Shaping a nanobody against a Gordonia HNH endonuclease

Our starting design is a 119-residue nanobody that sits against an HNH endonuclease from Gordonia, mainly through its CDR3 loop. Every structure and every mutation's effect here is inferred by computation rather than measured. Numbering runs sequentially along each chain, not by an antibody scheme.

Target: MLGEHSTPITAPDDGNGNGNGNGNGNGHPRPSGLIVVTNRGPAPPADPTGHGGHQHPPPGAWTYAPSARLRNQILHSDHTCRYPLCSRPSHECELDHLVKFDHADPSAGGWTVALNLIPLCTPDHHRKHQALWTPTMHTDRTITWHNPTTGQDITTHPR

Starting nanobody: QVQLQESGGGLVQAGGSLRLSCAASGITISDYNVAWYRQTPGKQRERIAIINIGGGTDYVDSVKGRFTISRDDAKNTMYLQMNSLIPEDTAVYYCNLKRYNWYGADKFWGRGTQVTVSS

Predicted structure:
């Protein structure tokens, strides 16, 4: 089994033809072996309301604690904590609502559905309060993490 | 730029009816819970009706059966039908959009419209 190593390589085309002396001549050929990965574009963002695209609440959507079935579904899809750069195993994590659950009126908040839940370990629950990242869930469970202060984006994938 | 504009307020005699409207611009209400609040002088603003994204509604006891909240996402407008008005309904009425995120909520408020119910 060959691990996937064909990550796209971004090669800035800072060069144009320069094959001459200095002034600019340090050309090495661009890697002509770049693998063109035919890539489908990212899946669309999930419903920003936290309803997971459901028109009507599925069973358990208005209950704060996810069912065992829903928890297992998420842990099977996401094997680690989903906070950026974290690798803590997801079985050690709690499930966190990306759009807050409304305890007083569950219909008004984010629902307890797969596309509104991520595994989040206890240390990263504490880091969440620093408000460094704004997550956007996508329908394939890809998450775009946006830092509003720096403008930086990080993308994480389910593993 | 998000703006919510209420209309339909005014003076009405007890027993009468009014229909409040709230038109949104710069934002699409379909992703938001829609609510009406009211405030009398010296008191905190009170949520009296809400209609969520899925169409579920809730009302405070003092208006149940008399007031009806609705939304028309295609017209980007929300409504409050107020029937059997009593002087205790006199207040400034505000429309509200609210959506939760990871940390808290995005909220938008209208400027308010006065409703005065005379005996």
């Amino acid at each position: 089994m060959l691990g996937e190593h064909s990550t796209p390589i971004t090669a800035p085309d800072d060069g144009n033809g320069n094959g001459n002396g200095n002034g600019n001549g340090n050309g090495h050929p661009r890697p002509s072996g770049l693998i063109v990965v035919t890539n489908r574009g990212p899946a669309p963002p999930a419903d920003p309301t936290g309803h997971g695209g459901h028109q009507h609440p599925p069973p358990g959507a208005w209950t704060y604690a996810p069912s065992a079935r829903l928890r297992n579904q998420i842990l099977h899809s996401d094997h680690t904590c989903r906070y950026p750069l974290c690798s803590r195993p997801s079985h050690e994590c709690e499930l966190d609502h990306l759009v807050k659950f409304d305890h007083a009126d569950p219909s008004a908040g984010g629902w307890t559905v797969a596309l509104n839940l991520i595994p989040l370990c206890t240390p990263d629950h504490h880091r969440k309060h620093q408000a460094l990242w704004t997550p956007t869930m996508h329908t394939d469970r890809t998450i775009t993490w946006h830092n509003p202060t720096t403008g930086q984006d990080i993308t994480t994938h389910p593993r | 730029q998000v703006q919510l504009q209420e209309s339909g307020g005014g003076l009405v005699q007890a027993g009468g009816s009014l229909r409040l409207s709230c038109a949104a611009s710069g934002i699409t209400i379909s992703d938001y819970n829609v609510a009406w609040y009211r405030q009398t002088p010296g008191k905190q603003r009170e949520r009296i009706a809400i209609i969520n994204i899925g169409g579920g509604t809730d009302y405070v006891d003092s208006v149940k059966g008399r007031f009806t909240i609705s939304r028309d996402d295609a017209k980007n407008t929300m409504y409050l039908q107020m029937n059997s008005l009593i002087p205790e309904d006199t207040a400034v009425y505000y429309c509200n959009l609210k959506r939760y995120n990871w940390y808290g909520a995005d909220k938008f408020w209208g400027r308010g419209t006065q409703v005065t119910v005379s005996s």

In CDR3, W102 nestles among target Y83, L98, L120, K128, P135 and W145. Binder Y100 and Y103 pack nearby, while binder N101 pairs backbones with target K100. From CDR1, N33 hydrogen-bonds to the backbone of target A108, and from CDR2, I53 rests on target T49. This design is our first reference, the best so far, on which a mutant is built and against which it is judged.

Q: Should I prioritize I53K when choosing which binders to make?

A: No, predicted binding falls. A flexible, charged lysine replaces the isoleucine on target T49, and no reliable pose emerges to show why it loses.

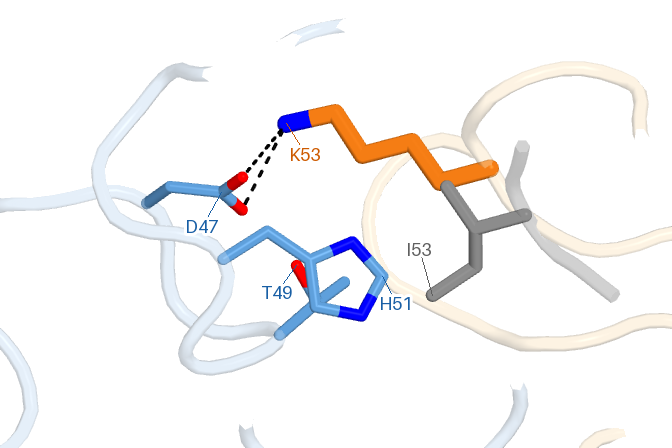
I53K, with the old side chain gray, the new one orange, and target D47, T49 and H51 blue. Each close-up shows one of several predicted models, with close polar atoms joined by dashes; the discussion ignores those that don't recur across predictions.

Q: Is I53R better, worse or the same as the reference for binding?

A: About the same, by prediction. Arginine keeps the contact with target T49, adds P48 and forms a salt bridge with D47. Positive charge is evidently tolerated here, but we keep isoleucine.

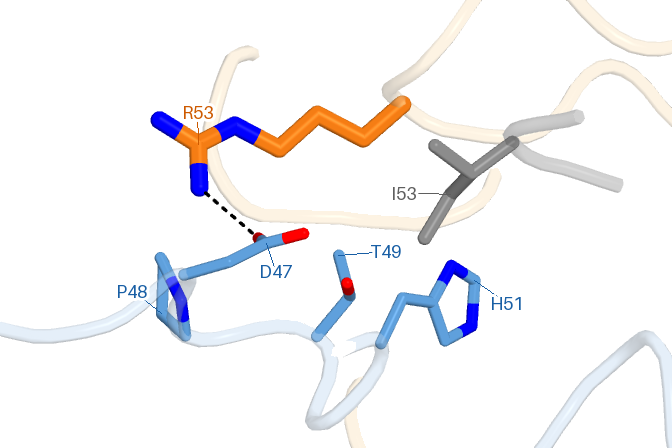
I53R with target D47, P48, T49 and H51.

Q: Is Y103R going to bind the target worse?

A: Yes, it is predicted to be far worse. Tyrosine lies against target K128, A131 and W133 and hydrogen-bonds to the W133 backbone. The mutant cannot be placed with confidence; losing the ring and bringing positive charge near target K128 are plausible causes.

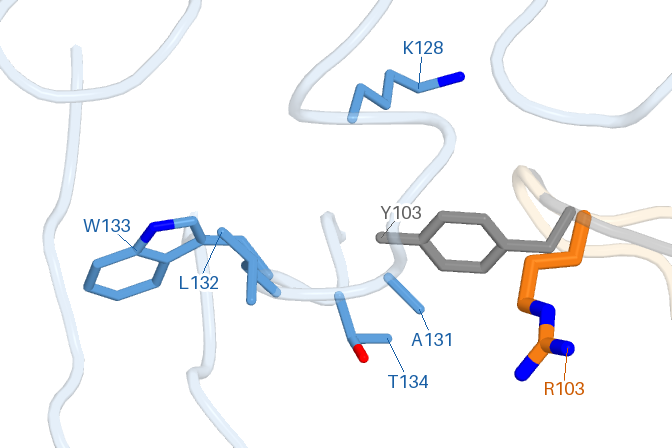
Y103R with target K128, A131, L132, W133 and T134.

Q: Does N33Q deserve priority?

A: Not particularly; predicted binding is about unchanged. The longer amide loses the hydrogen bond to target A108 and finds no lasting partner, suggesting that this bond contributes little.

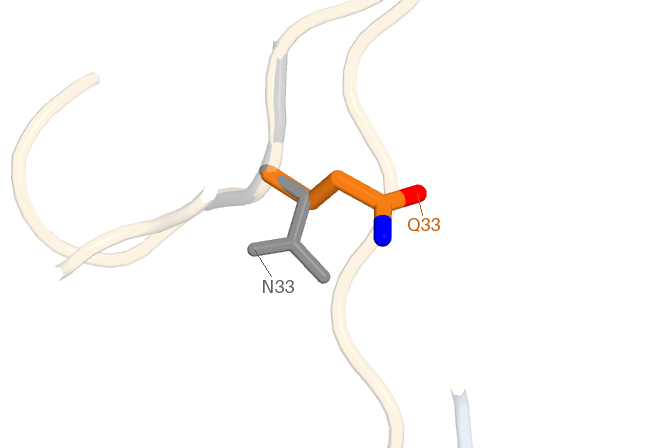
N33Q, with the old binder laid onto the new pose and no target residue close enough to draw.

Q: Is N33S better, worse or the same?

A: Better, by prediction, and it becomes the reference. Serine also gives up the bond to target A108 without a stable replacement. Its smaller size may help, but the contacts do not explain the gain.

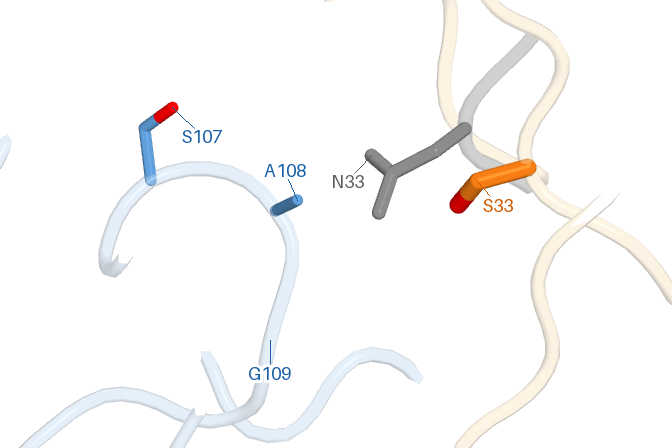
N33S with target S107, A108 and G109.

Q: Will W102F bind worse?

A: Yes, predicted binding is far worse. Besides filling its pocket, tryptophan hydrogen-bonds to target D96 and, through its backbone, to L98 and K128. Phenylalanine keeps the L98 pairing and some packing, but loses target Y83 and L120 and the bonds to D96 and K128. Its smaller ring, lacking an NH, probably fits less completely. Gains elsewhere, including a salt bridge from binder K98 to target D102, do not compensate.

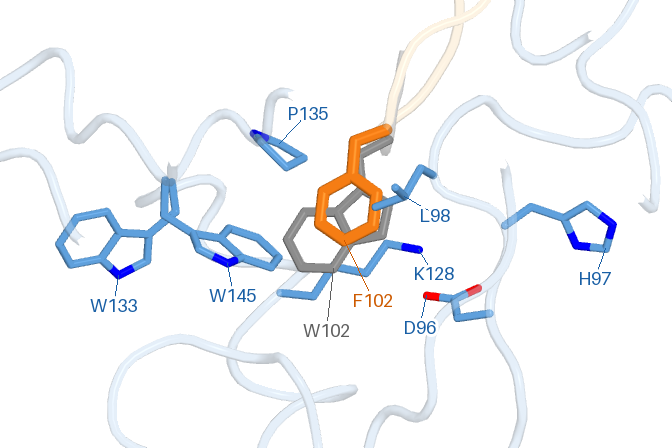
W102F with target D96, L98, K128, P135 and W145.

Q: Should I put N52I high on my list?

A: No, expected binding drops. This CDR2 asparagine rests on target T49, whereas isoleucine only grazes T49 and H51. Its branched shape may fit this surface poorly.

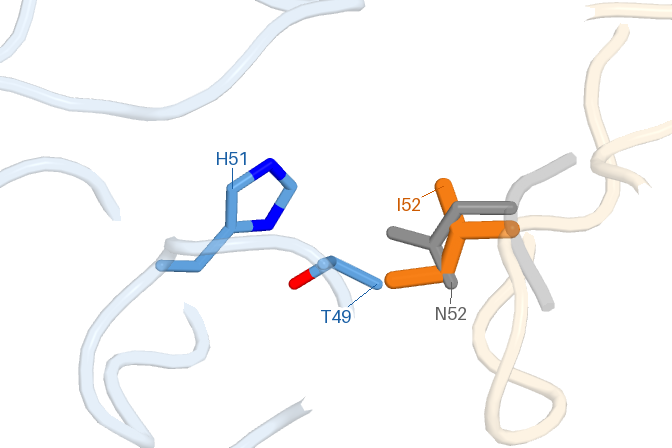
N52I with target T49 and H51.

Q: How does W102M compare with the reference?

A: It is predicted to be far worse, and has no dependable pose. Methionine is hydrophobic, but offers neither a broad ring for the pocket nor a hydrogen-bond donor for target D96, so greasiness alone seems insufficient.

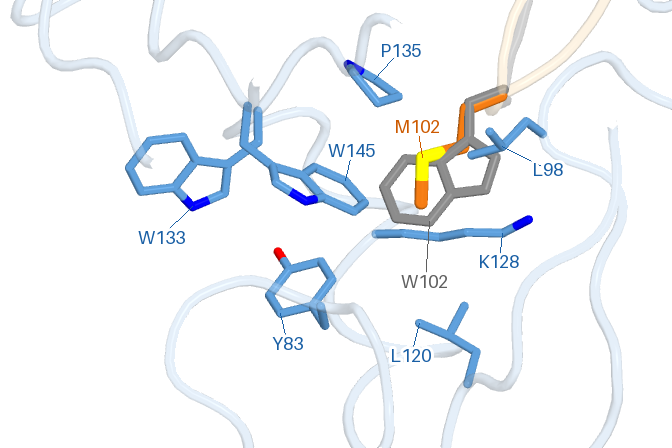
W102M with target Y83, L98, L120, K128, P135 and W145.

Q: Is G104S going to bind worse?

A: No, it is predicted to bind better, and joins N33S in the reference. Both glycine and serine merely brush target K100, so the contacts offer no explanation. Replacing glycine might steady CDR3.

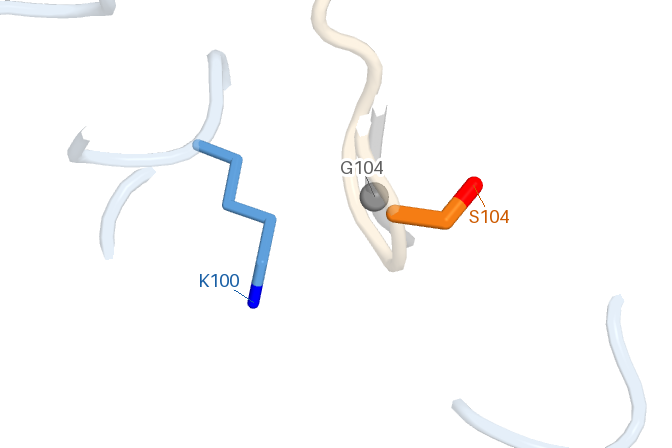
G104S with target K100.

Q: Should I prioritize S104A?

A: There is no particular reason to; computed binding hardly moves. Alanine skims target K100 just as serine does, suggesting that having a side chain matters more than the hydroxyl. Serine stays.

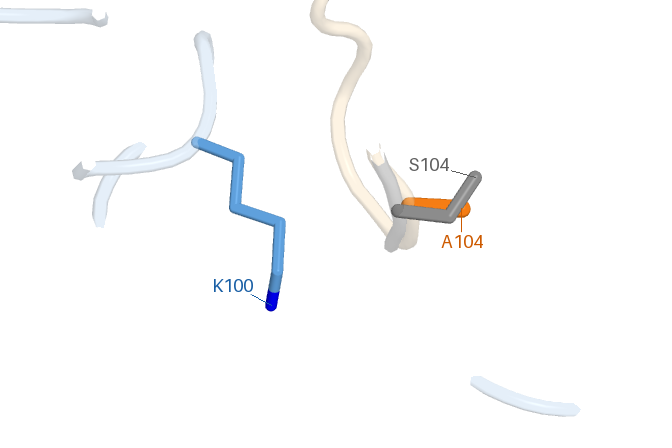
S104A with target K100.

Q: Is Y100F better, worse or the same?

A: Worse, by prediction. The ring still lies against target K100, D102 and G109, but the hydrogen bond to D102 and the contact with A108 disappear. Binder Y37 gains a hydrogen bond to target D105, and binder K98 gains salt bridges to target D102 and D105, yet the tyrosine hydroxyl appears to be worth more.

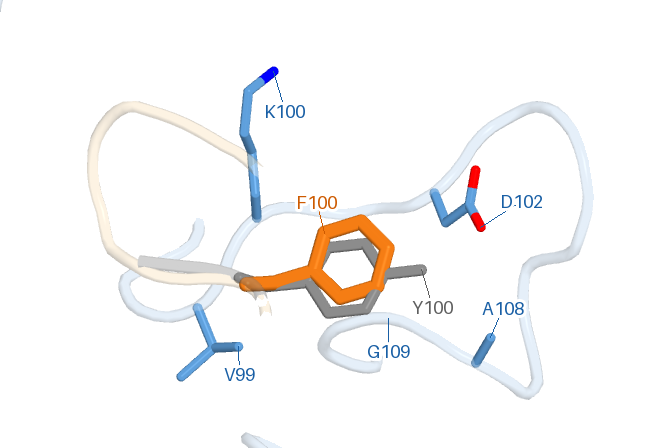
Y100F with target V99, K100, D102, A108 and G109.

Q: Will N52F weaken binding?

A: No, predicted binding improves, and the reference now carries N33S/N52F/G104S. Where asparagine meets only target T49, phenylalanine spans T49, H51 and A108. Binder Y37 also gains a hydrogen bond to target D105. Since isoleucine loses here, the ring's reach and flat shape probably matter more than hydrophobicity alone.

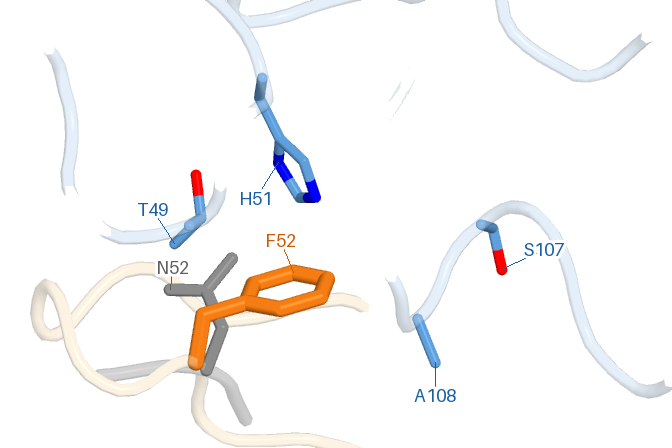
N52F with target T49, H51, S107 and A108.

Q: Is K98Q one to prioritize?

A: No, modelled binding falls. This CDR3 lysine leans on target A108, which glutamine scarcely reaches. The hydrogen bonds from binder Y37 to target D105 and from binder Y103 to target W133 also vanish. Lysine may help seat the loop, and its charge may suit the acidic target D102 and D105.

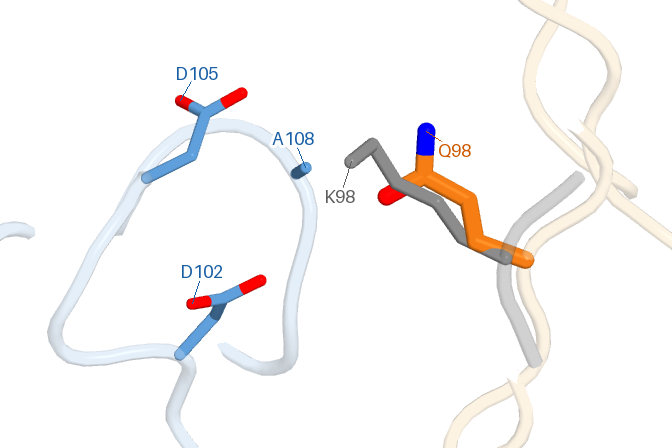
K98Q with target D102, D105 and A108.

Q: Can you tell me whether S104N is better, worse or the same?

A: About the same in the prediction, so serine remains. Asparagine makes the same glancing contact with target K100, consistent with a position that accepts several small side chains.

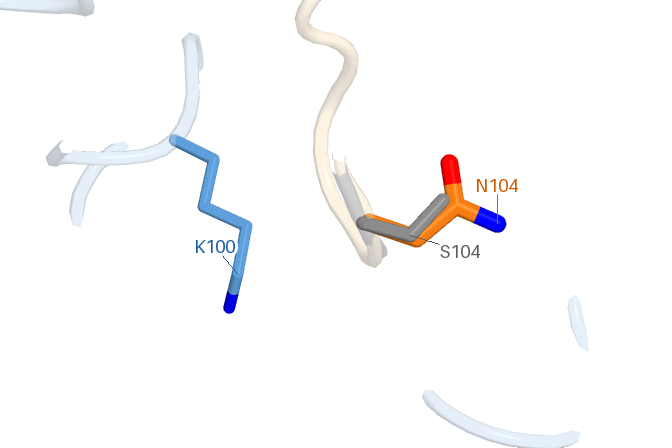
S104N with target K100.

Q: Is W102H going to bind worse?

A: Yes, it is expected to be far worse. Histidine touches target L98 and P135 and hydrogen-bonds to the L98 backbone, but loses the rest of the pocket, including D96. Elsewhere, binder Y37, I53 and Y100 lose contacts with target D105, P48 and K100, respectively. A small ring apparently cannot anchor the interface, even with an NH.

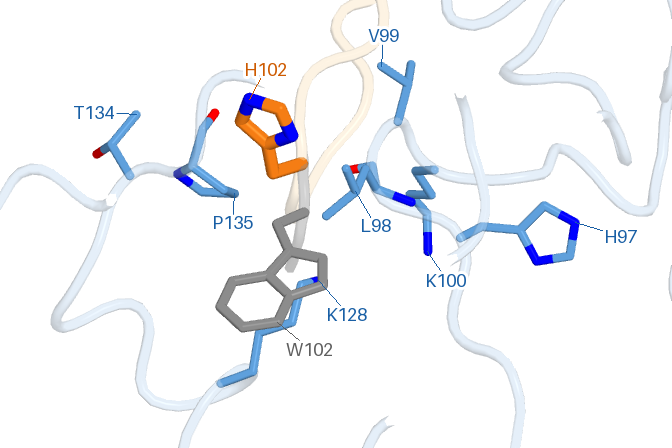
W102H with target H97, L98, K100, K128 and P135.

Q: Should I prioritize making W102D?

A: No, predicted binding falls steeply, and no trustworthy pose results. Aspartate would put a short, negative side chain into tryptophan's largely hydrophobic pocket, where target D96 might also repel it.

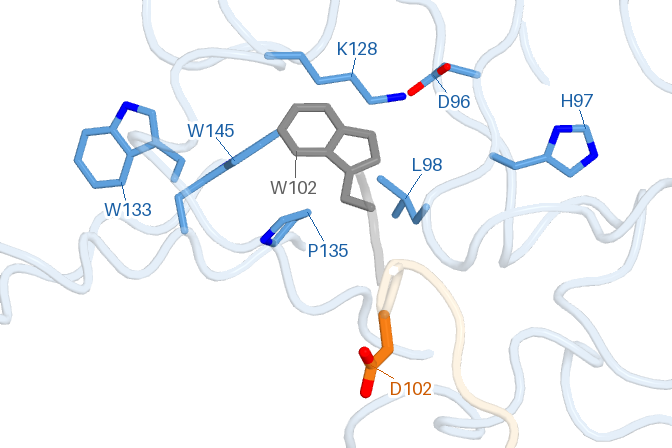
W102D laid onto the earlier design's pose, with target D96, L98, K128, P135 and W145.

The best design overall is N33S/N52F/G104S, with a confidently modelled interface and far better predicted binding than the start.

Final nanobody: QVQLQESGGGLVQAGGSLRLSCAASGITISDYSVAWYRQTPGKQRERIAIIFIGGGTDYVDSVKGRFTISRDDAKNTMYLQMNSLIPEDTAVYYCNLKRYNWYSADKFWGRGTQVTVSS

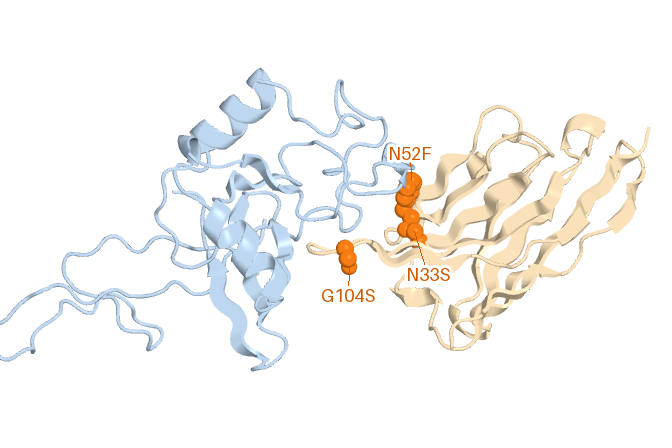
The final complex, with the target pale blue, the binder pale orange and the side chains that differ from the start as orange spheres.

So what does this target want? The predictions favor an aromatic CDR3 core: tryptophan at 102 to fill the pocket and bond to target D96, tyrosine at 100 to offer its hydroxyl to target D102, and tyrosine at 103 against target K128 and A131. Around that core, they favor lysine at binder position 98 and phenylalanine at 52, both reaching target A108. Framework Y37 and R47 engage target D105 in the final model, though neither is tested by mutation.

At the binder's margins, the predictions prefer serine at 33 and serine, alanine or asparagine over glycine at 104, and accept isoleucine or arginine at 53. They discourage lysine at 53, isoleucine at 52, glutamine at 98 and phenylalanine at 100. Most strongly, they warn against arginine at 103 and against trading W102 for a smaller side chain, whether aromatic, aliphatic or charged.